Designing a minibinder against an Acetobacteraceae protein

The target is a large polyvalent protein associated domain-containing protein from Acetobacteraceae, possibly just one domain of it.

Target sequence: MKTHYLSPAETAKLIRARLKKAFPRTKFSVRSDSYSGGGSVRIKWTDGPAETLVESIVESYAGGRFDGSIDMKISVRHWLLPDGTVRIASNPGTQGSMGYIPAEREWMPDPDCKLVSFGADFIFTNRIISPAFAEKLIARLSRKGLPADTLQIHDYGDNTASIVARQGVNFDDARYWERQANVECGRFMVAGA

The starting binder has 63 residues: QAEDLDQRLAQALVSRTSNGEKVTPKSIIKAILELGKKNGYDDEEIKDELELFKDFKEYFPDD

Computed backbone of the complex, before any changes:
Amino acid sequence: MKTHYLSPAETAKLIRARLKKAFPRTKFSVRSDSYSGGGSVRIKWTDGPAETLVESIVESYAGGRFDGSIDMKISVRHWLLPDGTVRIASNPGTQGSMGYIPAEREWMPDPDCKLVSFGADFIFTNRIISPAFAEKLIARLSRKGLPADTLQIHDYGDNTASIVARQGVNFDDARYWERQANVECGRFMVAGA
Amino acid sequence: QAEDLDQRLAQALVSRTSNGEKVTPKSIIKAILELGKKNGYDDEEIKDELELFKDFKEYFPDD
């Protein structure tokens, strides 16, 4: 069976279709970049679904993986199903490494799927939160009994905000609670899936 | 340390979206109730999760 190559732009088109089906009310910016020896796709949105949930959908379209046992990037192949979902077909890294799948045999999960090589090595996600979304996150921290009164919303304009420590809070406490707010931000996104 | 209901919900829904399933407010509410019952969360924890979901339901496709 021949491997079908998909450019970073073709990969981005598949990702856009999958995200539109999964989260039709969220506006995603899906941009590809092609360069010598590879490519990437960058996905950006404001508020909306959890970054980890979006990652769980889109990271399957990455054509490369890092094999830490040999400290190098390797190319992986996928089965592209008719519905646009993907399954890993091979991961030819070092035997015994995490996620190793020998390339000697490839099983087709569906007779209508294609063996593909995605030209985008890396898929990057970036969720931006609005001031209103940040207010909801602080309210959730308060309900969980966390000291949300040590936090404030920094409004950057352009519907972009972050949660930061209030002035006068102990420095170590401030760093800890900012970290917890970021963790909770991720959980709201995932719970919302 | 016990997993938060948010984490269990996330895990349960990730495979659904990965498989191309539509994740709607009704399906999320059902998942919260099912996971809460299955894993022994008390009614207050389940109610808290449902109340918090109200603030984010607009980001998901219609039922």

The site spans helices bearing Arg18, Thr52 to Ile57, Lys136 to Lys144 and Arg187, with loops around Phe23, Gly48 and Met189. All structures and binding effects here come from prediction, not from laboratory tests. Each candidate is compared with the working design, the best so far. Initially that is the starting binder, which has no reliable placement on the target.

Candidate 1 puts lysine in place of Asp6, methionine in place of Ala10 and leucine in place of Ile28, none of which has defined contacts yet. Its predicted grip is looser. The binder still finds no convincing position, so contacts cannot explain why.

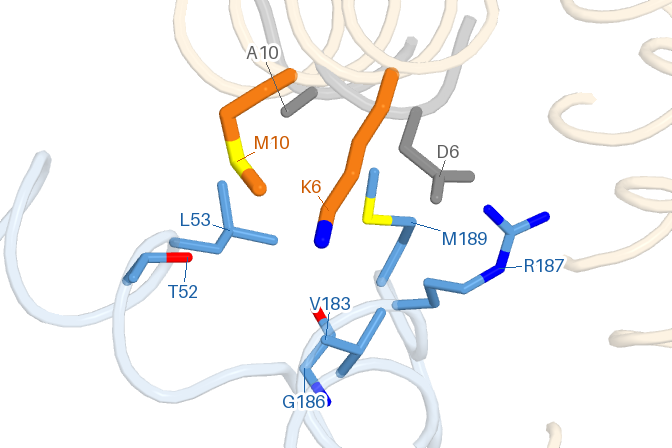
Lys6 and Met10 near target Thr52, Arg187 and Met189, with the old binder overlaid on the new pose (old side chains gray, new orange, target blue). Dashes in these pictures mark polar contacts in a single prediction; the text follows the consensus of the predictions, so the two can differ.

Candidate 2 has alanine in place of Val14 and leucine in place of Thr17, both in the first helix and without established partners. The prediction is greatly enhanced binding, and this becomes the working design. Leu17 nestles against target Phe23, Leu53 and Ile57, with a backbone hydrogen bond to Arg18, while Ala14 makes one to target Ser56. Leucine plausibly anchors the helix in that hydrophobic patch, though the replacements arrive together.

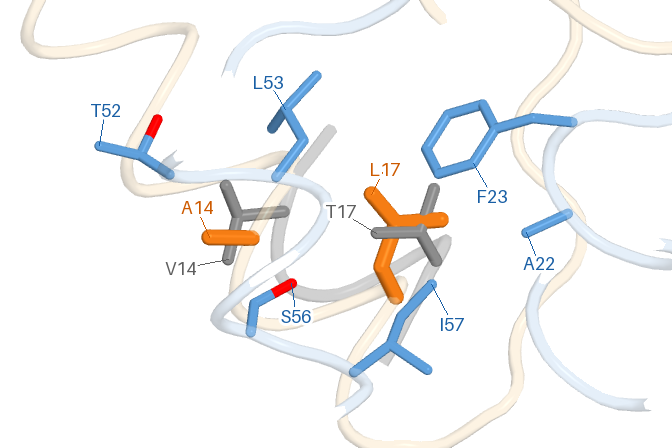
Leu17 and Ala14 beside target Phe23, Leu53, Ser56 and Ile57.

Candidate 3 tries aspartate in place of Leu17, on that patch, and glutamine in place of Glu49, which has no lasting contact. What the pair produces is much weaker predicted binding. Asp17 forms a salt bridge with target Arg18 but gives up the packing, and Gln49 only grazes the target. The ion pair probably cannot repay the lost hydrophobic burial.

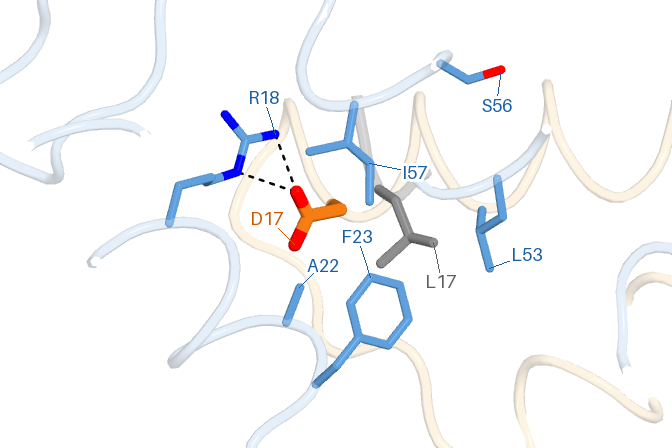
Asp17 with target Arg18, Phe23, Leu53 and Ile57.

Candidate 4 has glutamine in place of Ala14, beside target Ser56, and tyrosine in place of Ile28, which touches target Val190. With these, modelled binding weakens. Gln14 hydrogen-bonds to target Thr52 and Tyr28 meets target Phe188, but Leu17 loses target Phe23. The larger side chains may unseat the first helix.

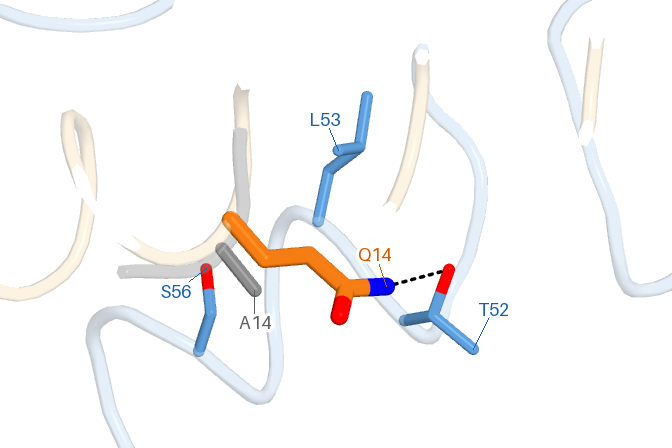
Gln14 beside target Thr52, Leu53 and Ser56.

Candidate 5 places two replacements in the third helix: serine in place of Asp55, which pairs with target Arg143, and phenylalanine in place of Tyr59, which lies against target Gly48 and Ala191. The computed grip is looser. Ser55 holds nothing steadily and Phe59 keeps only Gly48. Removing an acid from this basic surface is a likely cost.

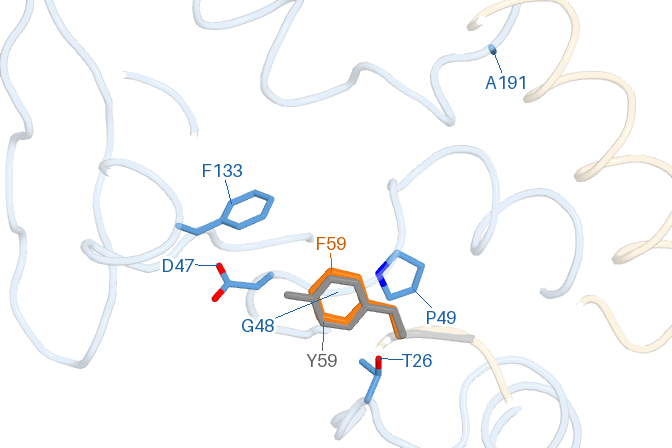
Phe59 near target Gly48, Pro49 and Ala191.

Candidate 6 has phenylalanine in place of Asp6, tryptophan in place of Leu13 and glutamine in place of Phe56. Asp6 touches target Arg187 and Met189; Leu13, target Val190; and Phe56, target Phe133, Lys136, Phe188 and Ala191. The predicted call is reduced binding. The binder shifts, Phe6 and Trp13 settle on the target's tail, and Gln56 makes only glancing contact. Losing the ring's broad packing may be responsible.

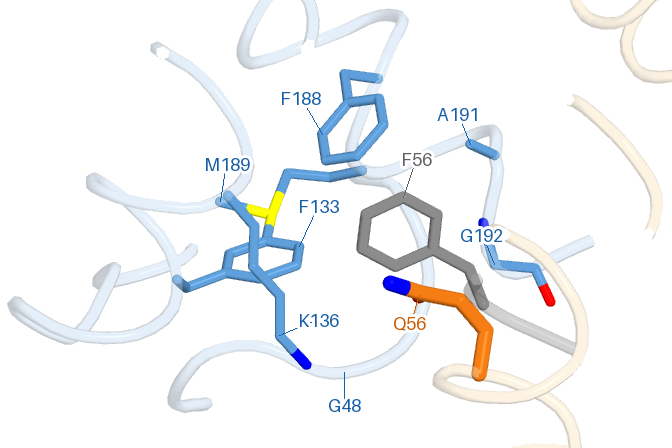
Gln56 among target Phe133, Lys136, Phe188 and Met189.

Candidate 7 alters the end loops, with glutamate in place of Asp4, which has no stable partner, and serine in place of Pro61, which rests on target Pro24. This produces weaker computed binding. Glu4 pairs with target Arg187 and Ser61 hydrogen-bonds to target Ala22's backbone, but binder Phe60 loses its backbone bond to target Arg25. Proline may help hold this loop in shape.

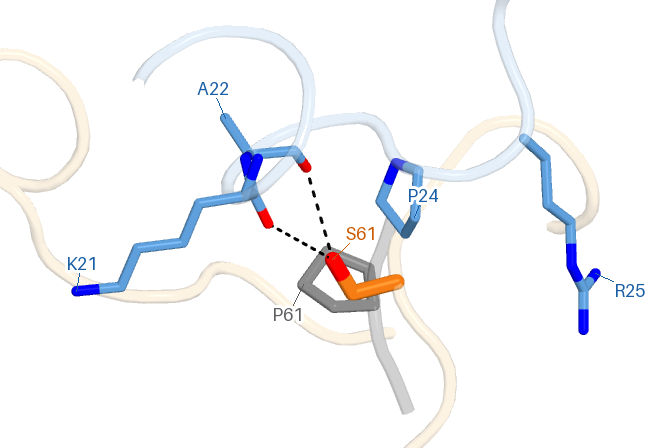
Ser61 beside target Ala22, Pro24 and Arg25.

Candidate 8 has aspartate in place of Leu13, serine in place of Ala14 and isoleucine in place of Leu52. The old residues meet, respectively, target Val190, Ser56, and Arg140 with Phe188. With all three, predicted binding weakens sharply. No dependable placement survives. A charge facing the nonpolar Val190 is one suspect.

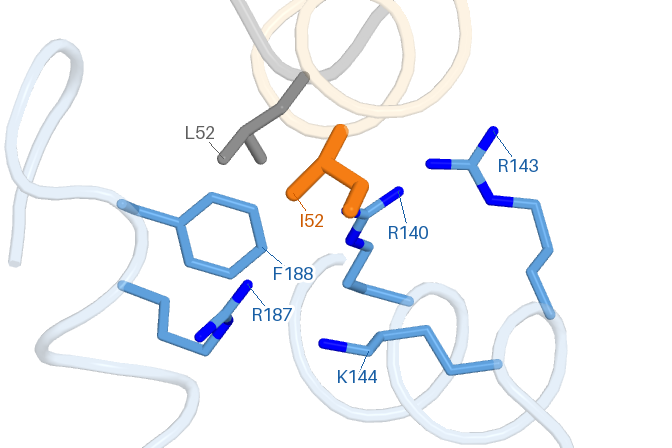
Ile52 overlaid on the earlier pose, near target Arg140, Arg143 and Phe188.

Candidate 9 puts valine in place of Leu52, against target Arg140 and Phe188, and histidine in place of Phe60, which contacts target Phe23, Leu53, Val190 and Arg25. The modelled grip is far looser, and the binder's position becomes uncertain. Histidine probably suits the hydrophobic patch poorly, although valine's low helix propensity could contribute.

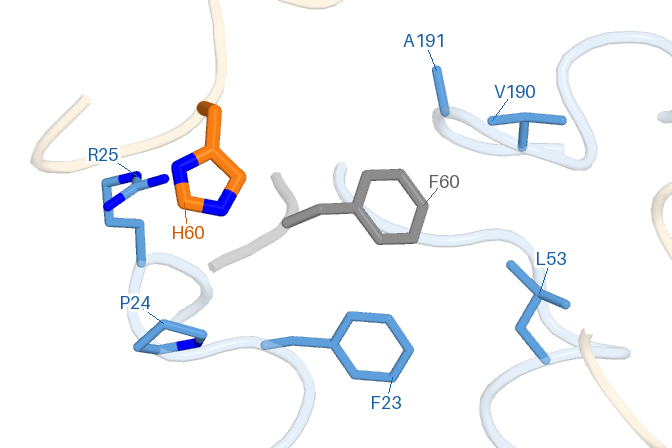
His60 overlaid on the earlier pose, near target Phe23, Arg25 and Leu53.

Candidate 10 has methionine in place of both Leu13, on target Val190, and Pro61, on target Pro24. The prediction is reduced binding. Met13 makes no lasting contact, and Met61 trades its packing for a backbone bond to target Arg25. Both flexible side chains seem to fit less snugly.

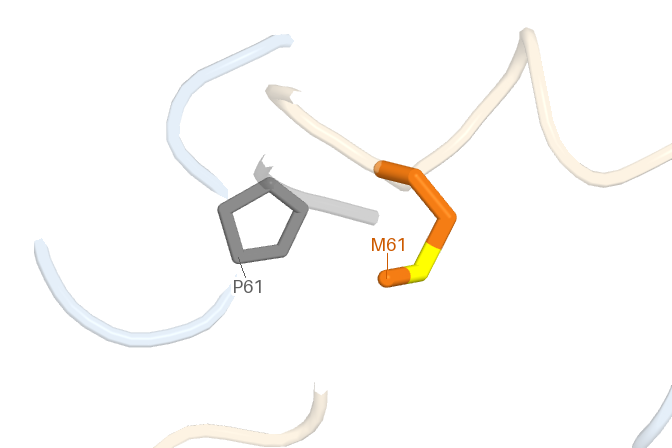
Met61 with the old binder overlaid on the new pose, and no target residue close enough to draw.

Candidate 11 tries aspartate in place of Glu58, which makes a backbone bond to target Arg25, and glutamine in place of Tyr59, on target Gly48 and Ala191. Predicted binding is essentially unaltered, so the working design stays. Asp58 keeps the bond, while Gln59 hydrogen-bonds to Gly48's backbone and touches target Pro49. These gains may offset packing lost at binder Asp6 and Leu17.

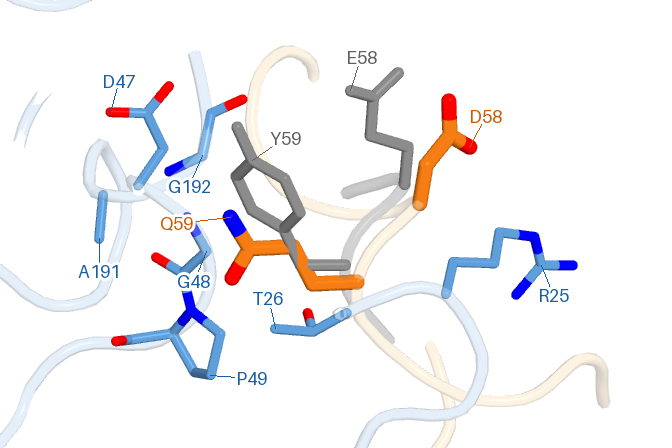
Gln59 and Asp58 near target Arg25, Gly48 and Pro49.

Candidate 12 has phenylalanine in place of Leu9, on target Val190, and asparagine in place of Leu52, on target Arg140 and Phe188. With these, computed binding weakens. Phe9 moves to Phe188, which Asn52 leaves while hydrogen-bonding to target Arg143. These exchanges do not clearly explain the decline.

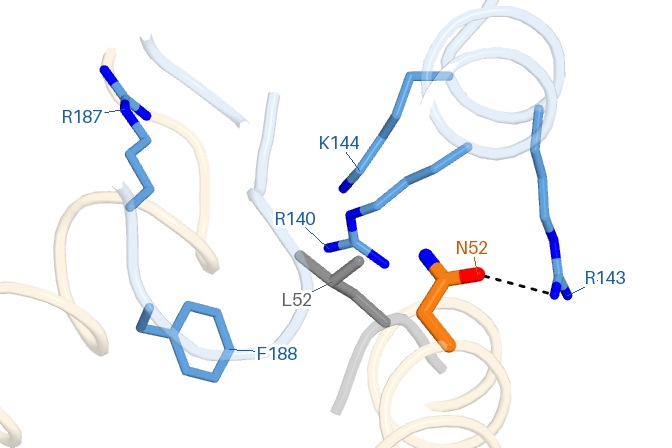
Asn52 beside target Arg140, Arg143 and Phe188.

Candidate 13 puts phenylalanine in place of Leu13, on target Val190, and proline in place of Ser18, which hydrogen-bonds to target Ser56's backbone. The expected grip is much looser. Phe13 switches to target Phe188, Pro18 only brushes the surface, and binder Phe60 leaves target Phe23. Proline cannot donate serine's hydrogen bond and may distort the helix.

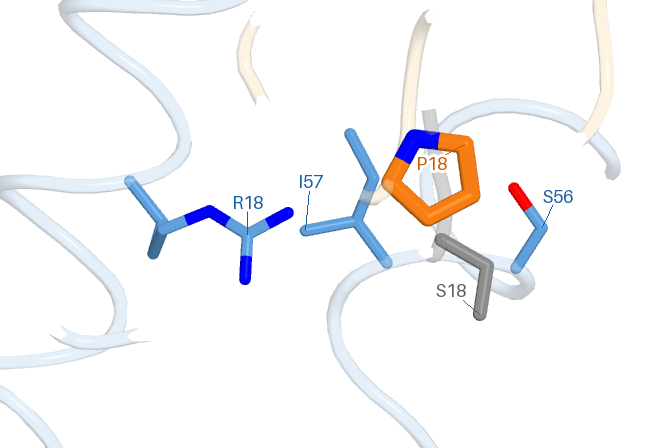
Pro18 near target Arg18, Ser56 and Ile57.

Candidate 14 has aspartate in place of Gln7, which lacks a steady partner, and isoleucine in place of Ala10, which touches target Met189. The predicted call is greatly enhanced binding, and both are carried forward. Ile10 spans target Thr52 and Met189, while Asp7 just reaches target Arg187. The binder shifts, pairing its Asp4 and Asp6 with target Lys144 and Arg140. Fuller packing and better charge matching probably both contribute.

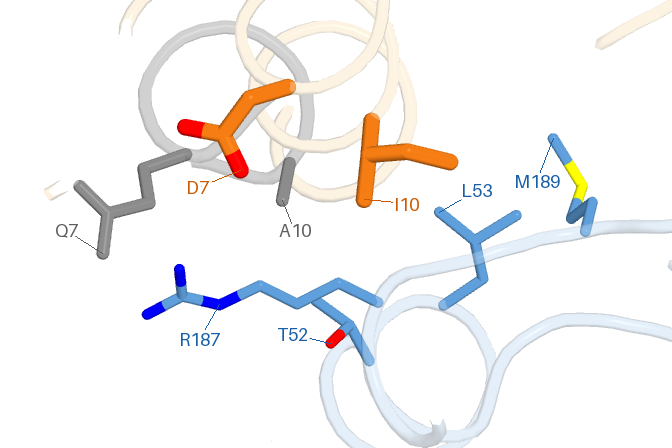
Ile10 and Asp7 with target Thr52, Leu53, Arg187 and Met189.

Candidate 15 tries lysine in place of Leu52, now only skimming target Arg140 and Arg143, and asparagine in place of Phe60, which contacts target Phe23, Leu53, Met189 and Arg25. The pair produces much weaker modelled binding. The binder moves, Lys52 lies against the like-charged Arg140, and Asn60 scarcely reaches Arg25. Charge repulsion or the missing ring could be responsible.

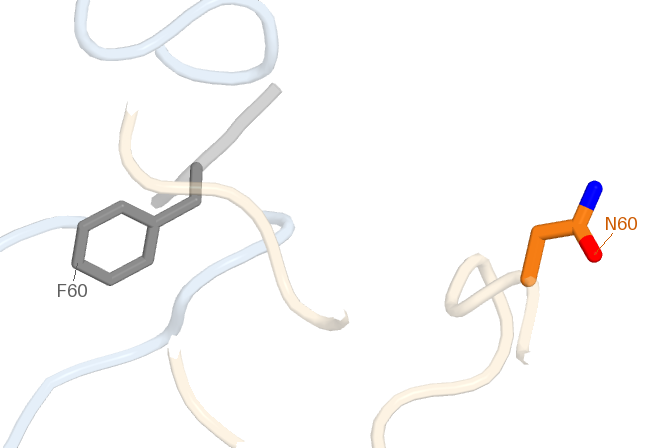
Asn60 with the old binder overlaid on the new pose, and no target residue within drawing distance.

Candidate 16 has lysine in place of the lightly engaged Leu52, tyrosine in place of Phe56, on target Met189, and methionine in place of Tyr59. That tyrosine touches target Gly48, Pro49 and Val190 and hydrogen-bonds to the backbone of Val190 and Gly192. With these, predicted binding improves, giving a new working design. Tyr56 covers target Met189 and Val190, and Met59 fits among target Gly48, Pro49, Met189 and Ala191, plausibly filling the space between the loops. Lys52 again adjoins target Arg140, which points to Phe60's loss as the likelier problem in candidate 15.

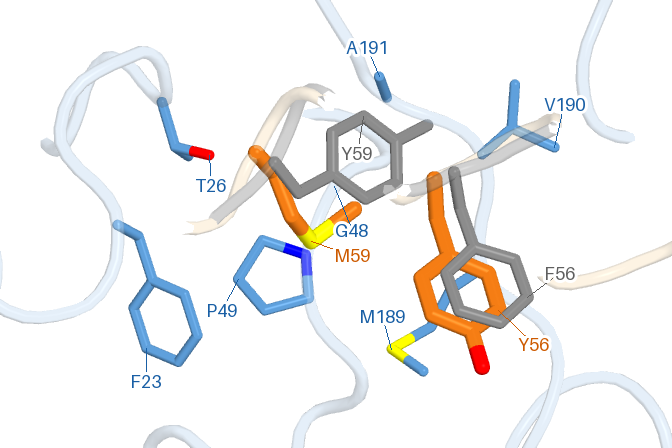
Met59 and Tyr56 among target Gly48, Pro49, Met189, Val190 and Ala191.

Candidate 17 puts aspartate in place of the unengaged Glu3, and glutamine in place of both Tyr56 and Met59, which lie on those target loops. The computed grip is looser. Asp3 stays free and both glutamines still touch target Met189, but binder Asp55 loses its backbone bond to target Ala191. Amides may suit this nonpolar surface less well.

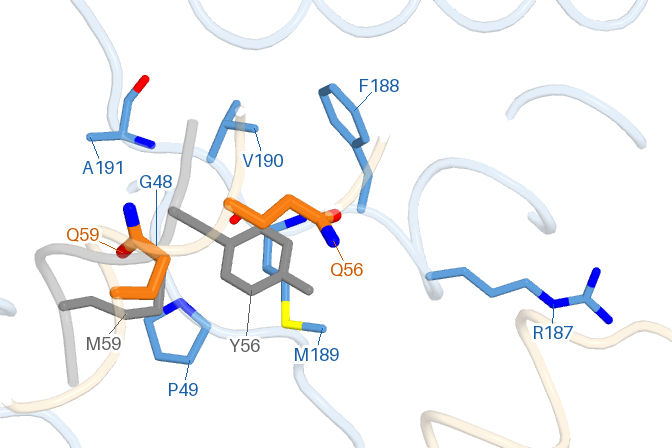
Gln59 and Gln56 near target Gly48, Met189, Val190 and Ala191.

Candidate 18 has isoleucine in place of Glu49, which has no regular partner, and glutamine in place of Met59, between the target loops. The prediction is greatly reduced binding. Ile49 remains unengaged, Gln59 keeps only target Gly48 and Met189, and the binder's Asp4 salt bridge and Asp55 backbone bond disappear. Since glutamine appeared tolerated in candidate 11, Ile49 or the changed surroundings may share the blame.

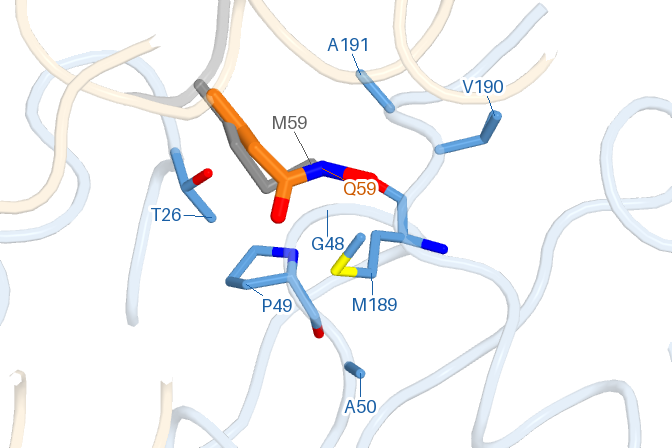
Gln59 beside target Gly48, Pro49, Met189 and Ala191.

The best design overall is candidate 16, confidently placed and predicted to bind far better than the start: QAEDLDDRLIQALASRLSNGEKVTPKSIIKAILELGKKNGYDDEEIKDELEKFKDYKEMFPDD

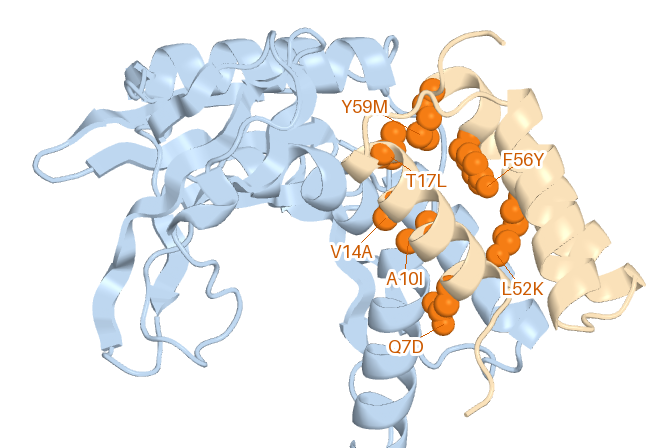
The final complex, with the target pale blue, the binder pale orange and side chains that differ from the start as orange spheres.

The predictions favor a hydrophobic center edged with acids. Binder Leu17 covers target Phe23, Leu53 and Ile57, with Phe60 joining it on Phe23. Ile10 reaches target Thr52, Leu53 and Met189, while an aromatic at binder position 56 and methionine at 59 cover the Met189 loop. Around them, binder Asp4, Asp7, Asp48 and Asp55 pair with target Lys144, Arg187, Arg140 and Lys136. Alanine at 14, serine at 18 and proline at 61 appear to help seat the binder.

The models disfavor polar replacements at binder positions 17, 56 and 60 and proline at 18. Every candidate that changes Leu13 also fares worse, as do those trading an established hydrophobic anchor for a salt bridge or smaller polar group. Because replacements always come in groups, each of these preferences remains an inference.